Designing a minibinder for a Prevotella NTF2 family protein

The target is a nuclear transport factor 2 (NTF2) family protein from an uncultured Prevotella species. Its binding site centres on a loop in which a run of hydrophobic residues leads into a pair of glutamates.

Target sequence: MNVYKVIKQMLTKKDSKRMNTQLSHDELVYAYVKAWNKLDASIIEPLLSDEFTYGSMWVFEELHGKAAYMDYISGKFSAIKKSGSVVEAKIGISPQTGLSRVEMFQDGQRGAKIDVKSENGKMTSAYMHDL

Starting minibinder, 75 residues: PPPDPELIKKILKIIIEIINIYIEAGINPDLLKQLRSAIEKVINDPGRKLIWQDVRKYTLLTYLVVNGQYDPDLQ

Backbone model:
Amino acid sequence: MNVYKVIKQMLTKKDSKRMNTQLSHDELVYAYVKAWNKLDASIIEPLLSDEFTYGSMWVFEELHGKAAYMDYISGKFSAIKKSGSVVEAKIGISPQTGLSRVEMFQDGQRGAKIDVKSENGKMTSAYMHDL
Amino acid sequence: PPPDPELIKKILKIIIEIINIYIEAGINPDLLKQLRSAIEKVINDPGRKLIWQDVRKYTLLTYLVVNGQYDPDLQ
């Protein structure tokens, strides 16, 4: 039995666990895609920064703060459920940044996109548009 | 090209001046006042970095509202 190896493995596992508690940009966007496909905003609630901001090319005002966005997106998901509209989201890549983003689809055609910024394992902003 | 926030701010202020002209002409003044307020909030927020997408967004929205083509139910 090599006690030094066991102690090193335990310390390495602790450091890996600390590093693994921060989600990557891709993992955050994957959760956002999942939230859209399940129409379940609780999936992303712990993944938003407190100062999360949301904007849309079609809406005059920006939403500031996690609470304001959670109210908005929960209401939007409820409305989609009630309307019976079919929504499909997939991971795509922003041609402007090279980062993953949410891409919305209807009838096999790509529609709206949501570009995401992230920092320190949290989403800090999202912007919906059609480019 | 990289964002030039001071140039972008000048352009957004020009968009506000155009909006003011249409408000005085009586063209969709309630919607244009809401749009103006949204642009002013973006310009005046010191923590909000101005980017070229802001110019693109507010130019399009001004065009749609002035021409009676903006649907406030889009969200």

All structures and binding outcomes here come from computation, and none has been measured.

The target loop runs M57, W58, V59, F60, E61, E62. The binder meets it with helices 2 and 3, the loop between them and a C-terminal tail. Each variant is built from and compared with the working design, meaning the best one so far.

1. Q75H seems to leave predicted affinity where it was. At the tip of the binder's tail, glutamine rests against target V59 and hydrogen-bonds through its backbone to K76. Histidine keeps these contacts and also reaches target W58 and Y72, but binder L74 comes away from W58. Gain and loss may cancel, and Q75 stays.

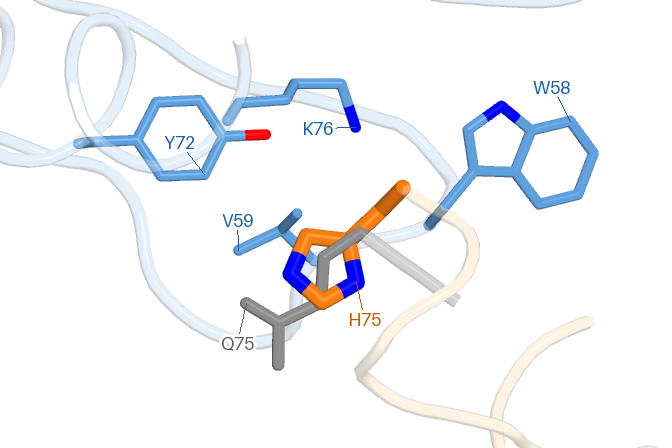
Q75H, with the old side chain in gray, the new one in orange and target W58, V59, Y72 and K76 in blue. Here and below, any dashes link polar atoms that lie close in one sampled model; a bond that most other predictions lack is treated as absent in the text.

2. L35K with A38L sharply reduces predicted target engagement. In helix 2, both original residues lie against target F60, and A38 also meets E61. The variant cannot be placed reliably on the target. A charge beside the aromatic ring or crowding at position 38 could be responsible, and neither substitution is kept.

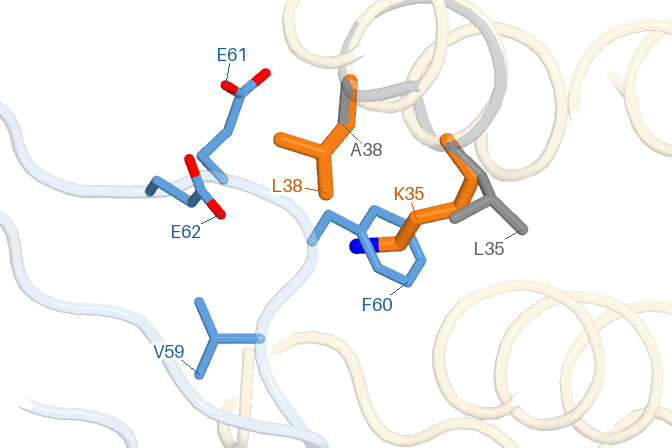
L35K and A38L laid onto the earlier design's pose, with target V59, F60, E61 and E62.

3. A38R, set against the working design, is predicted to bind far more weakly. Arginine keeps alanine's contacts, hydrogen-bonds to the target's F60 backbone and forms salt bridges with E61 and E62. However, binder K41 loses its hold on E61, and binder Y58 loses its bond to F60. The long side chain apparently wins its contacts at its neighbours' expense, so alanine stays.

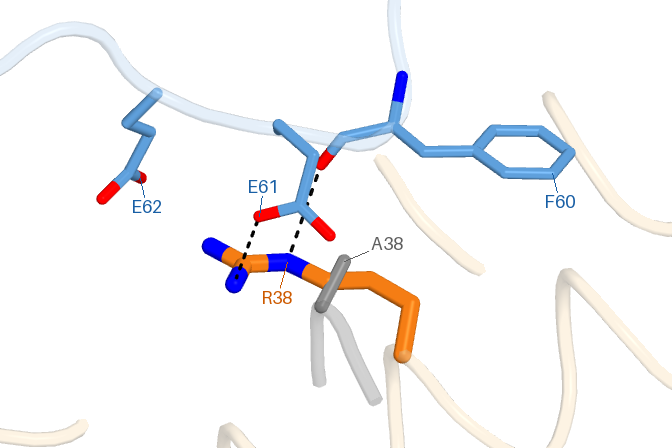
A38R beside target F60, E61 and E62.

4. The variant with K57T and L61F is modelled as a much weaker binder. In helix 3, K57 hydrogen-bonds to the backbone of target S56 and V59 and leans on M57, while L61 sits against W58 and F60. No dependable complex emerges for the variant. Threonine may be too short or phenylalanine too bulky, and the pair is dropped.

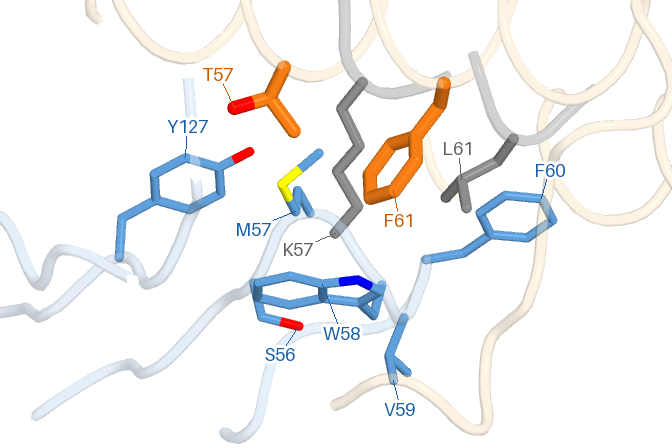
K57T and L61F with target S56 through F60 and Y127.

5. Given Y58E, binding is expected to diminish. This helix 3 tyrosine hydrogen-bonds to the backbone of target F60, whereas glutamate finds no lasting contact. Trading an aromatic ring for a negative charge probably suits this acidic stretch of the target poorly, and Y58 remains.

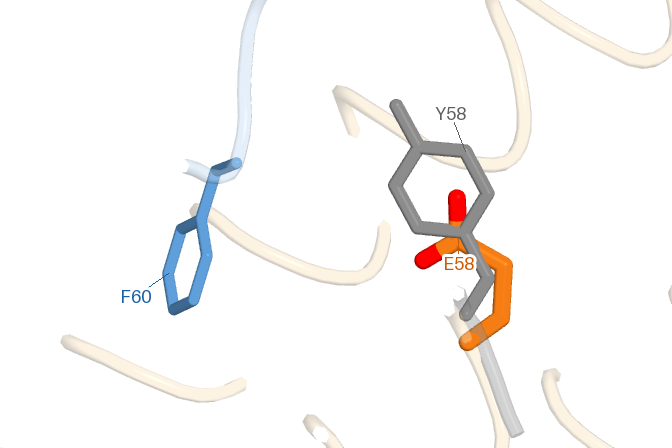
Y58E next to target F60.

6. A38H appears to leave predicted affinity far lower. Alanine's fit against target F60 and E61 gives way to a complex with no trustworthy arrangement. Together with the arginine result, this suggests that helix 2 passes too close to the target loop for a large side chain here. Alanine is retained.

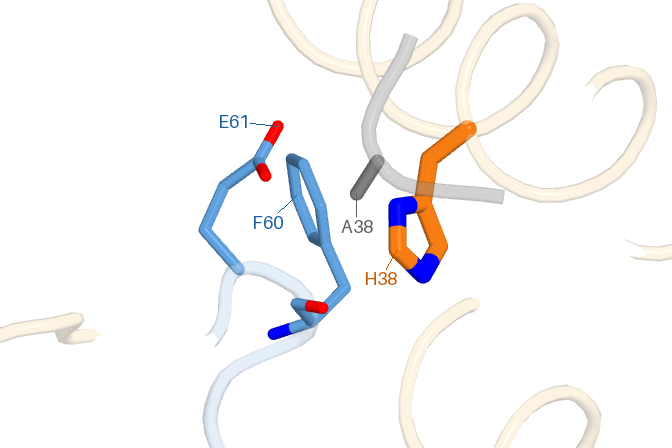
A38H alongside target F60 and E61.

7. The computed effect of R48E is reduced engagement. From the loop between helices 2 and 3, arginine forms a salt bridge with target E62. Glutamate has no steady partner, and binder L60 also slips off target M57. Putting an acid near E62 plausibly turns attraction into repulsion, so R48 stays.

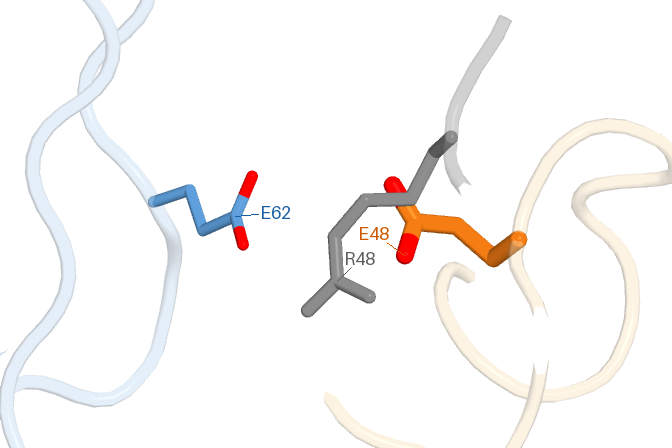
R48E with target E62.

8. R48K plus L61V comes out far weaker than the working design in the prediction. R48 had paired with target E62 and L61 had covered W58 and F60, but the variant's placement is uncertain. Since lysine preserves the charge, the shorter valine is the likelier cause, though this pairing cannot establish that. Both are discarded.

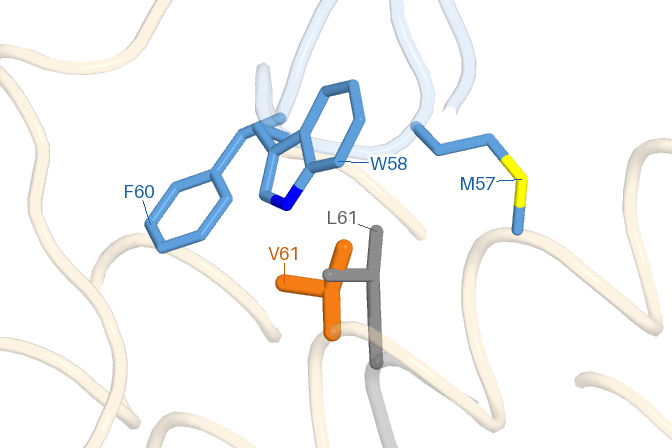
L61V near target M57, W58 and F60.

9. The Q34E variant, modelled with the target, seems no different as a binder. Glutamine and glutamate both lie against target F60 from helix 2, suggesting that their shared shape matters more here than charge. The working design is unchanged.

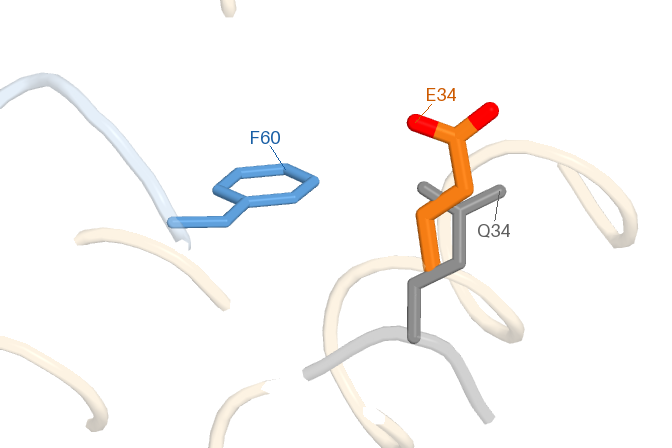
Q34E beside target F60.

10. With L74F, expected binding is essentially unaltered. This tail position touches target W58 as either leucine or phenylalanine. The ring finds no additional partner, which may be why it adds nothing, and L74 stays.

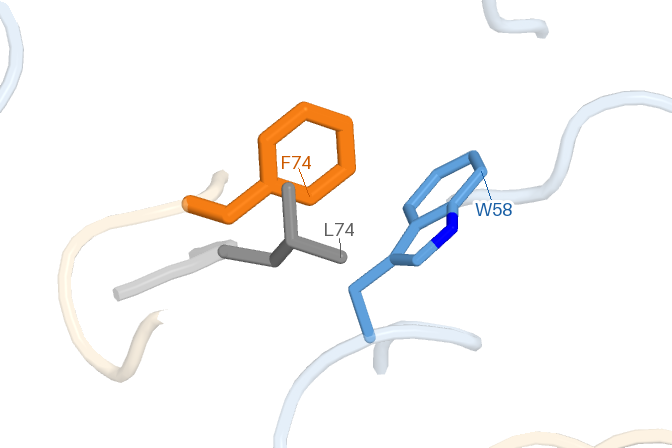
L74F next to target W58.

11. P3D seems to raise predicted affinity. Neither proline nor aspartate, in the binder's N-terminal loop, makes lasting contact with the target, so the contacts do not explain the gain. P3D joins the working design.

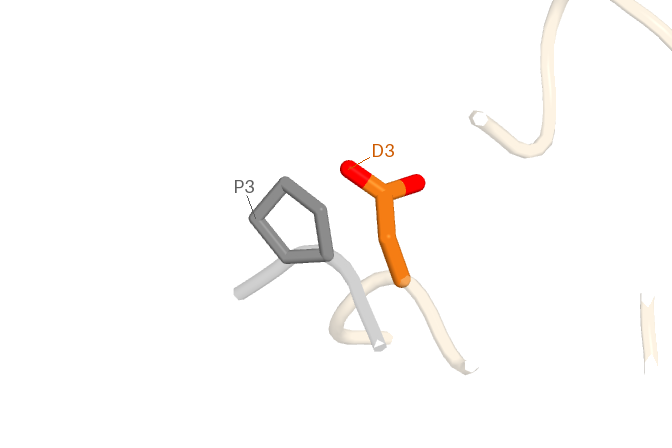
P3D, with no target residue near enough to be drawn.

12. L61K greatly reduces computed engagement. Leucine's contact with target W58 and F60 is replaced by no reliable binding arrangement at all. This substitution isolates position 61 and suggests that these rings need a nonpolar partner. The earlier phenylalanine and valine pairs hint that shape matters too. Leucine is kept.

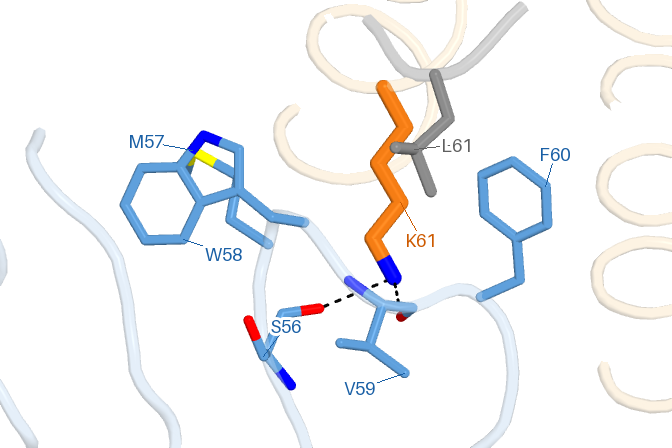
L61K with target S56, M57, W58, V59 and F60.

13. A38L with Q75N is predicted to be far weaker than the working design. Binder A38 had met target F60 and E61, and Q75 had touched V59, but the variant has no well-defined position. Every enlargement of A38 has fared badly, making leucine the main suspect without clearing asparagine. Neither is carried forward.

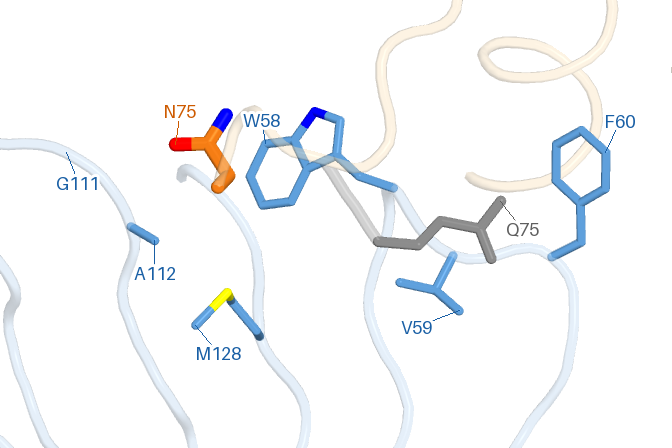
Q75N laid onto the earlier design's pose, with target W58, V59, F60, G111, A112 and M128.

14. The V42A variant is modelled as a much poorer binder. Valine in helix 2 only grazes target E62, and alanine loses even that, while binder R48 settles against E62. These small shifts hardly explain so large a drop. Valine's bulk may support the binder's own fold, and it stays.

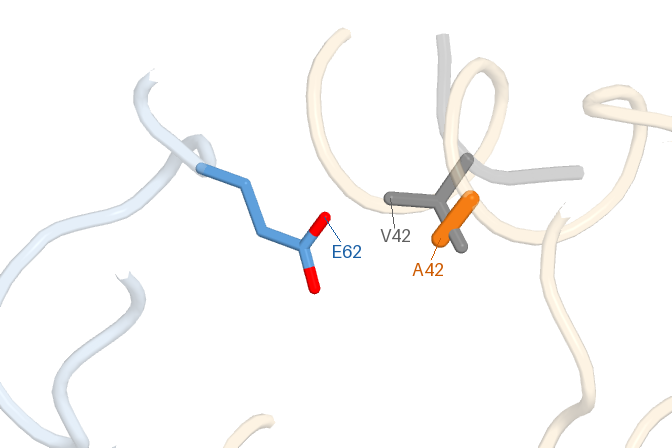
V42A near target E62.

15. Given V42I and Y58F, binding is expected to stay about the same. Isoleucine brushes target E62 as valine did. Phenylalanine lacks tyrosine's hydroxyl and loses the hydrogen bond to target F60, but binder K57 now bonds to that backbone and rests on F60, while binder V65 loses contact with it. This possible compensation suggests that Y58E suffered from more than a missing bond. The pair is not adopted.

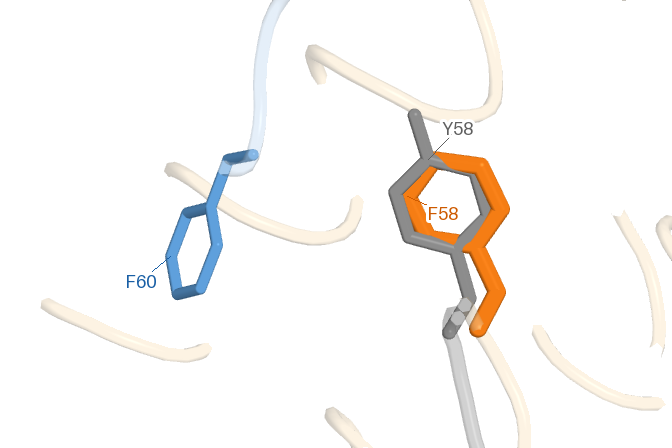
Y58F beside target F60.

16. K41E with Y58K appears to leave predicted affinity far lower. Binder K41 had formed a salt bridge with target E61, and Y58 had bonded to the F60 backbone. The variant yields no convincing complex. An acid facing E61 and the loss of the ring at position 58 could both contribute, and both substitutions are dropped.

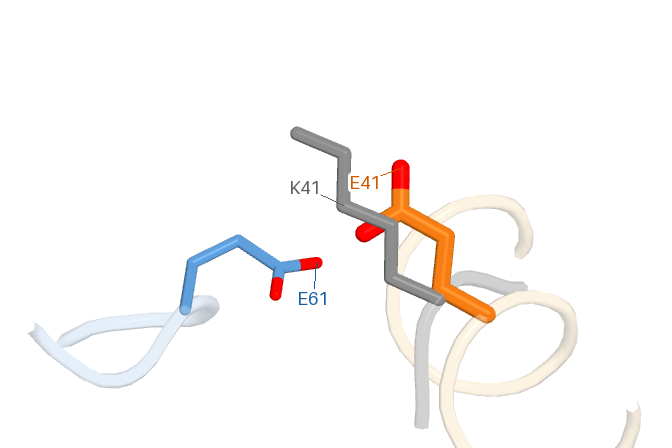
K41E with target E61.

17. Q34E with D73Y improves predicted engagement. E34 lies against target F60 as glutamine did. In the tail, D73 had no steady partner, whereas tyrosine settles onto a target helix at Y72, G75, K76 and A79. Binder P72 gains a backbone hydrogen bond to target Y72, and binder Q75 meets W58. In exchange, binder R48 loses its salt bridge to E62, and binder Q53 leaves Y127. Q34E alone was neutral earlier, so the broad tyrosine ring probably supplies the gain, though D73Y is not tested alone. Both are kept.

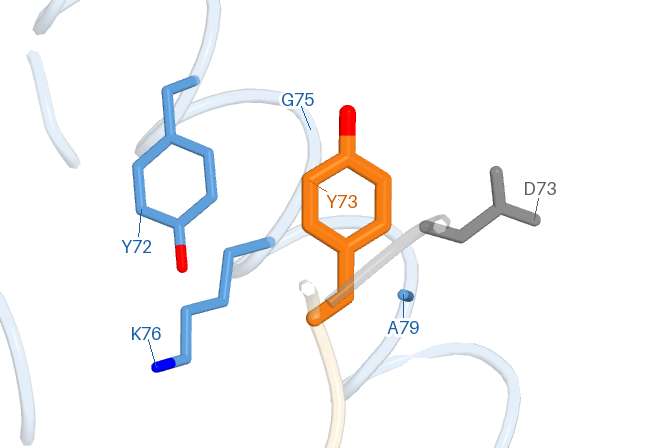
D73Y with target Y72, G75, K76 and A79, the old binder laid onto the new pose.

The best design is variant 17, which carries P3D, Q34E and D73Y and is predicted to bind far better than the start, with a confidently modelled interface.

Final sequence: PPDDPELIKKILKIIIEIINIYIEAGINPDLLKELRSAIEKVINDPGRKLIWQDVRKYTLLTYLVVNGQYDPYLQ

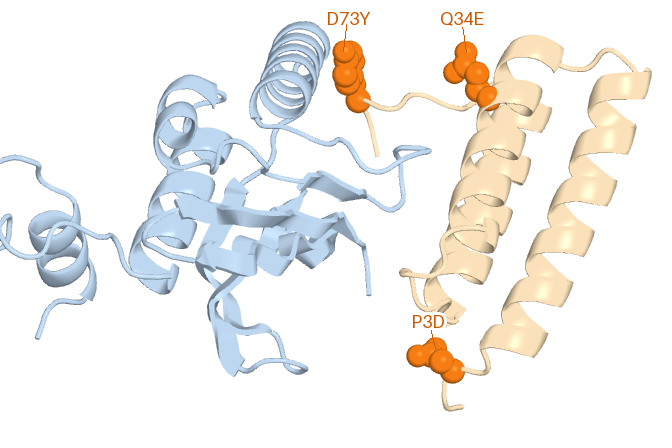
The whole final complex, with the target in pale blue, the binder in pale orange and the P3D, Q34E and D73Y side chains as orange spheres.

The predictions favor a binder that fits closely around target W58 and F60. On the binder, that means leucine at 61, a small alanine at 38 and probably a hydrophobic residue at 35, with K57 and Y70 hydrogen-bonding to the target's backbone. They also favor an aromatic ring at 58 and valine or isoleucine at 42. Positive residues at 41 and 48 appear to suit target E61 and E62, although the best design does without the R48 salt bridge. Tyrosine at binder position 73 extends the interface onto the target helix, and aspartate at 3 helps for reasons the contacts do not reveal.

Binder positions 34, 74 and 75 tolerate some change. What the predictions discourage is bulk at 38, charge at 58 or 61, a smaller side chain at 42, and acids at the positions that pair with the target's glutamates.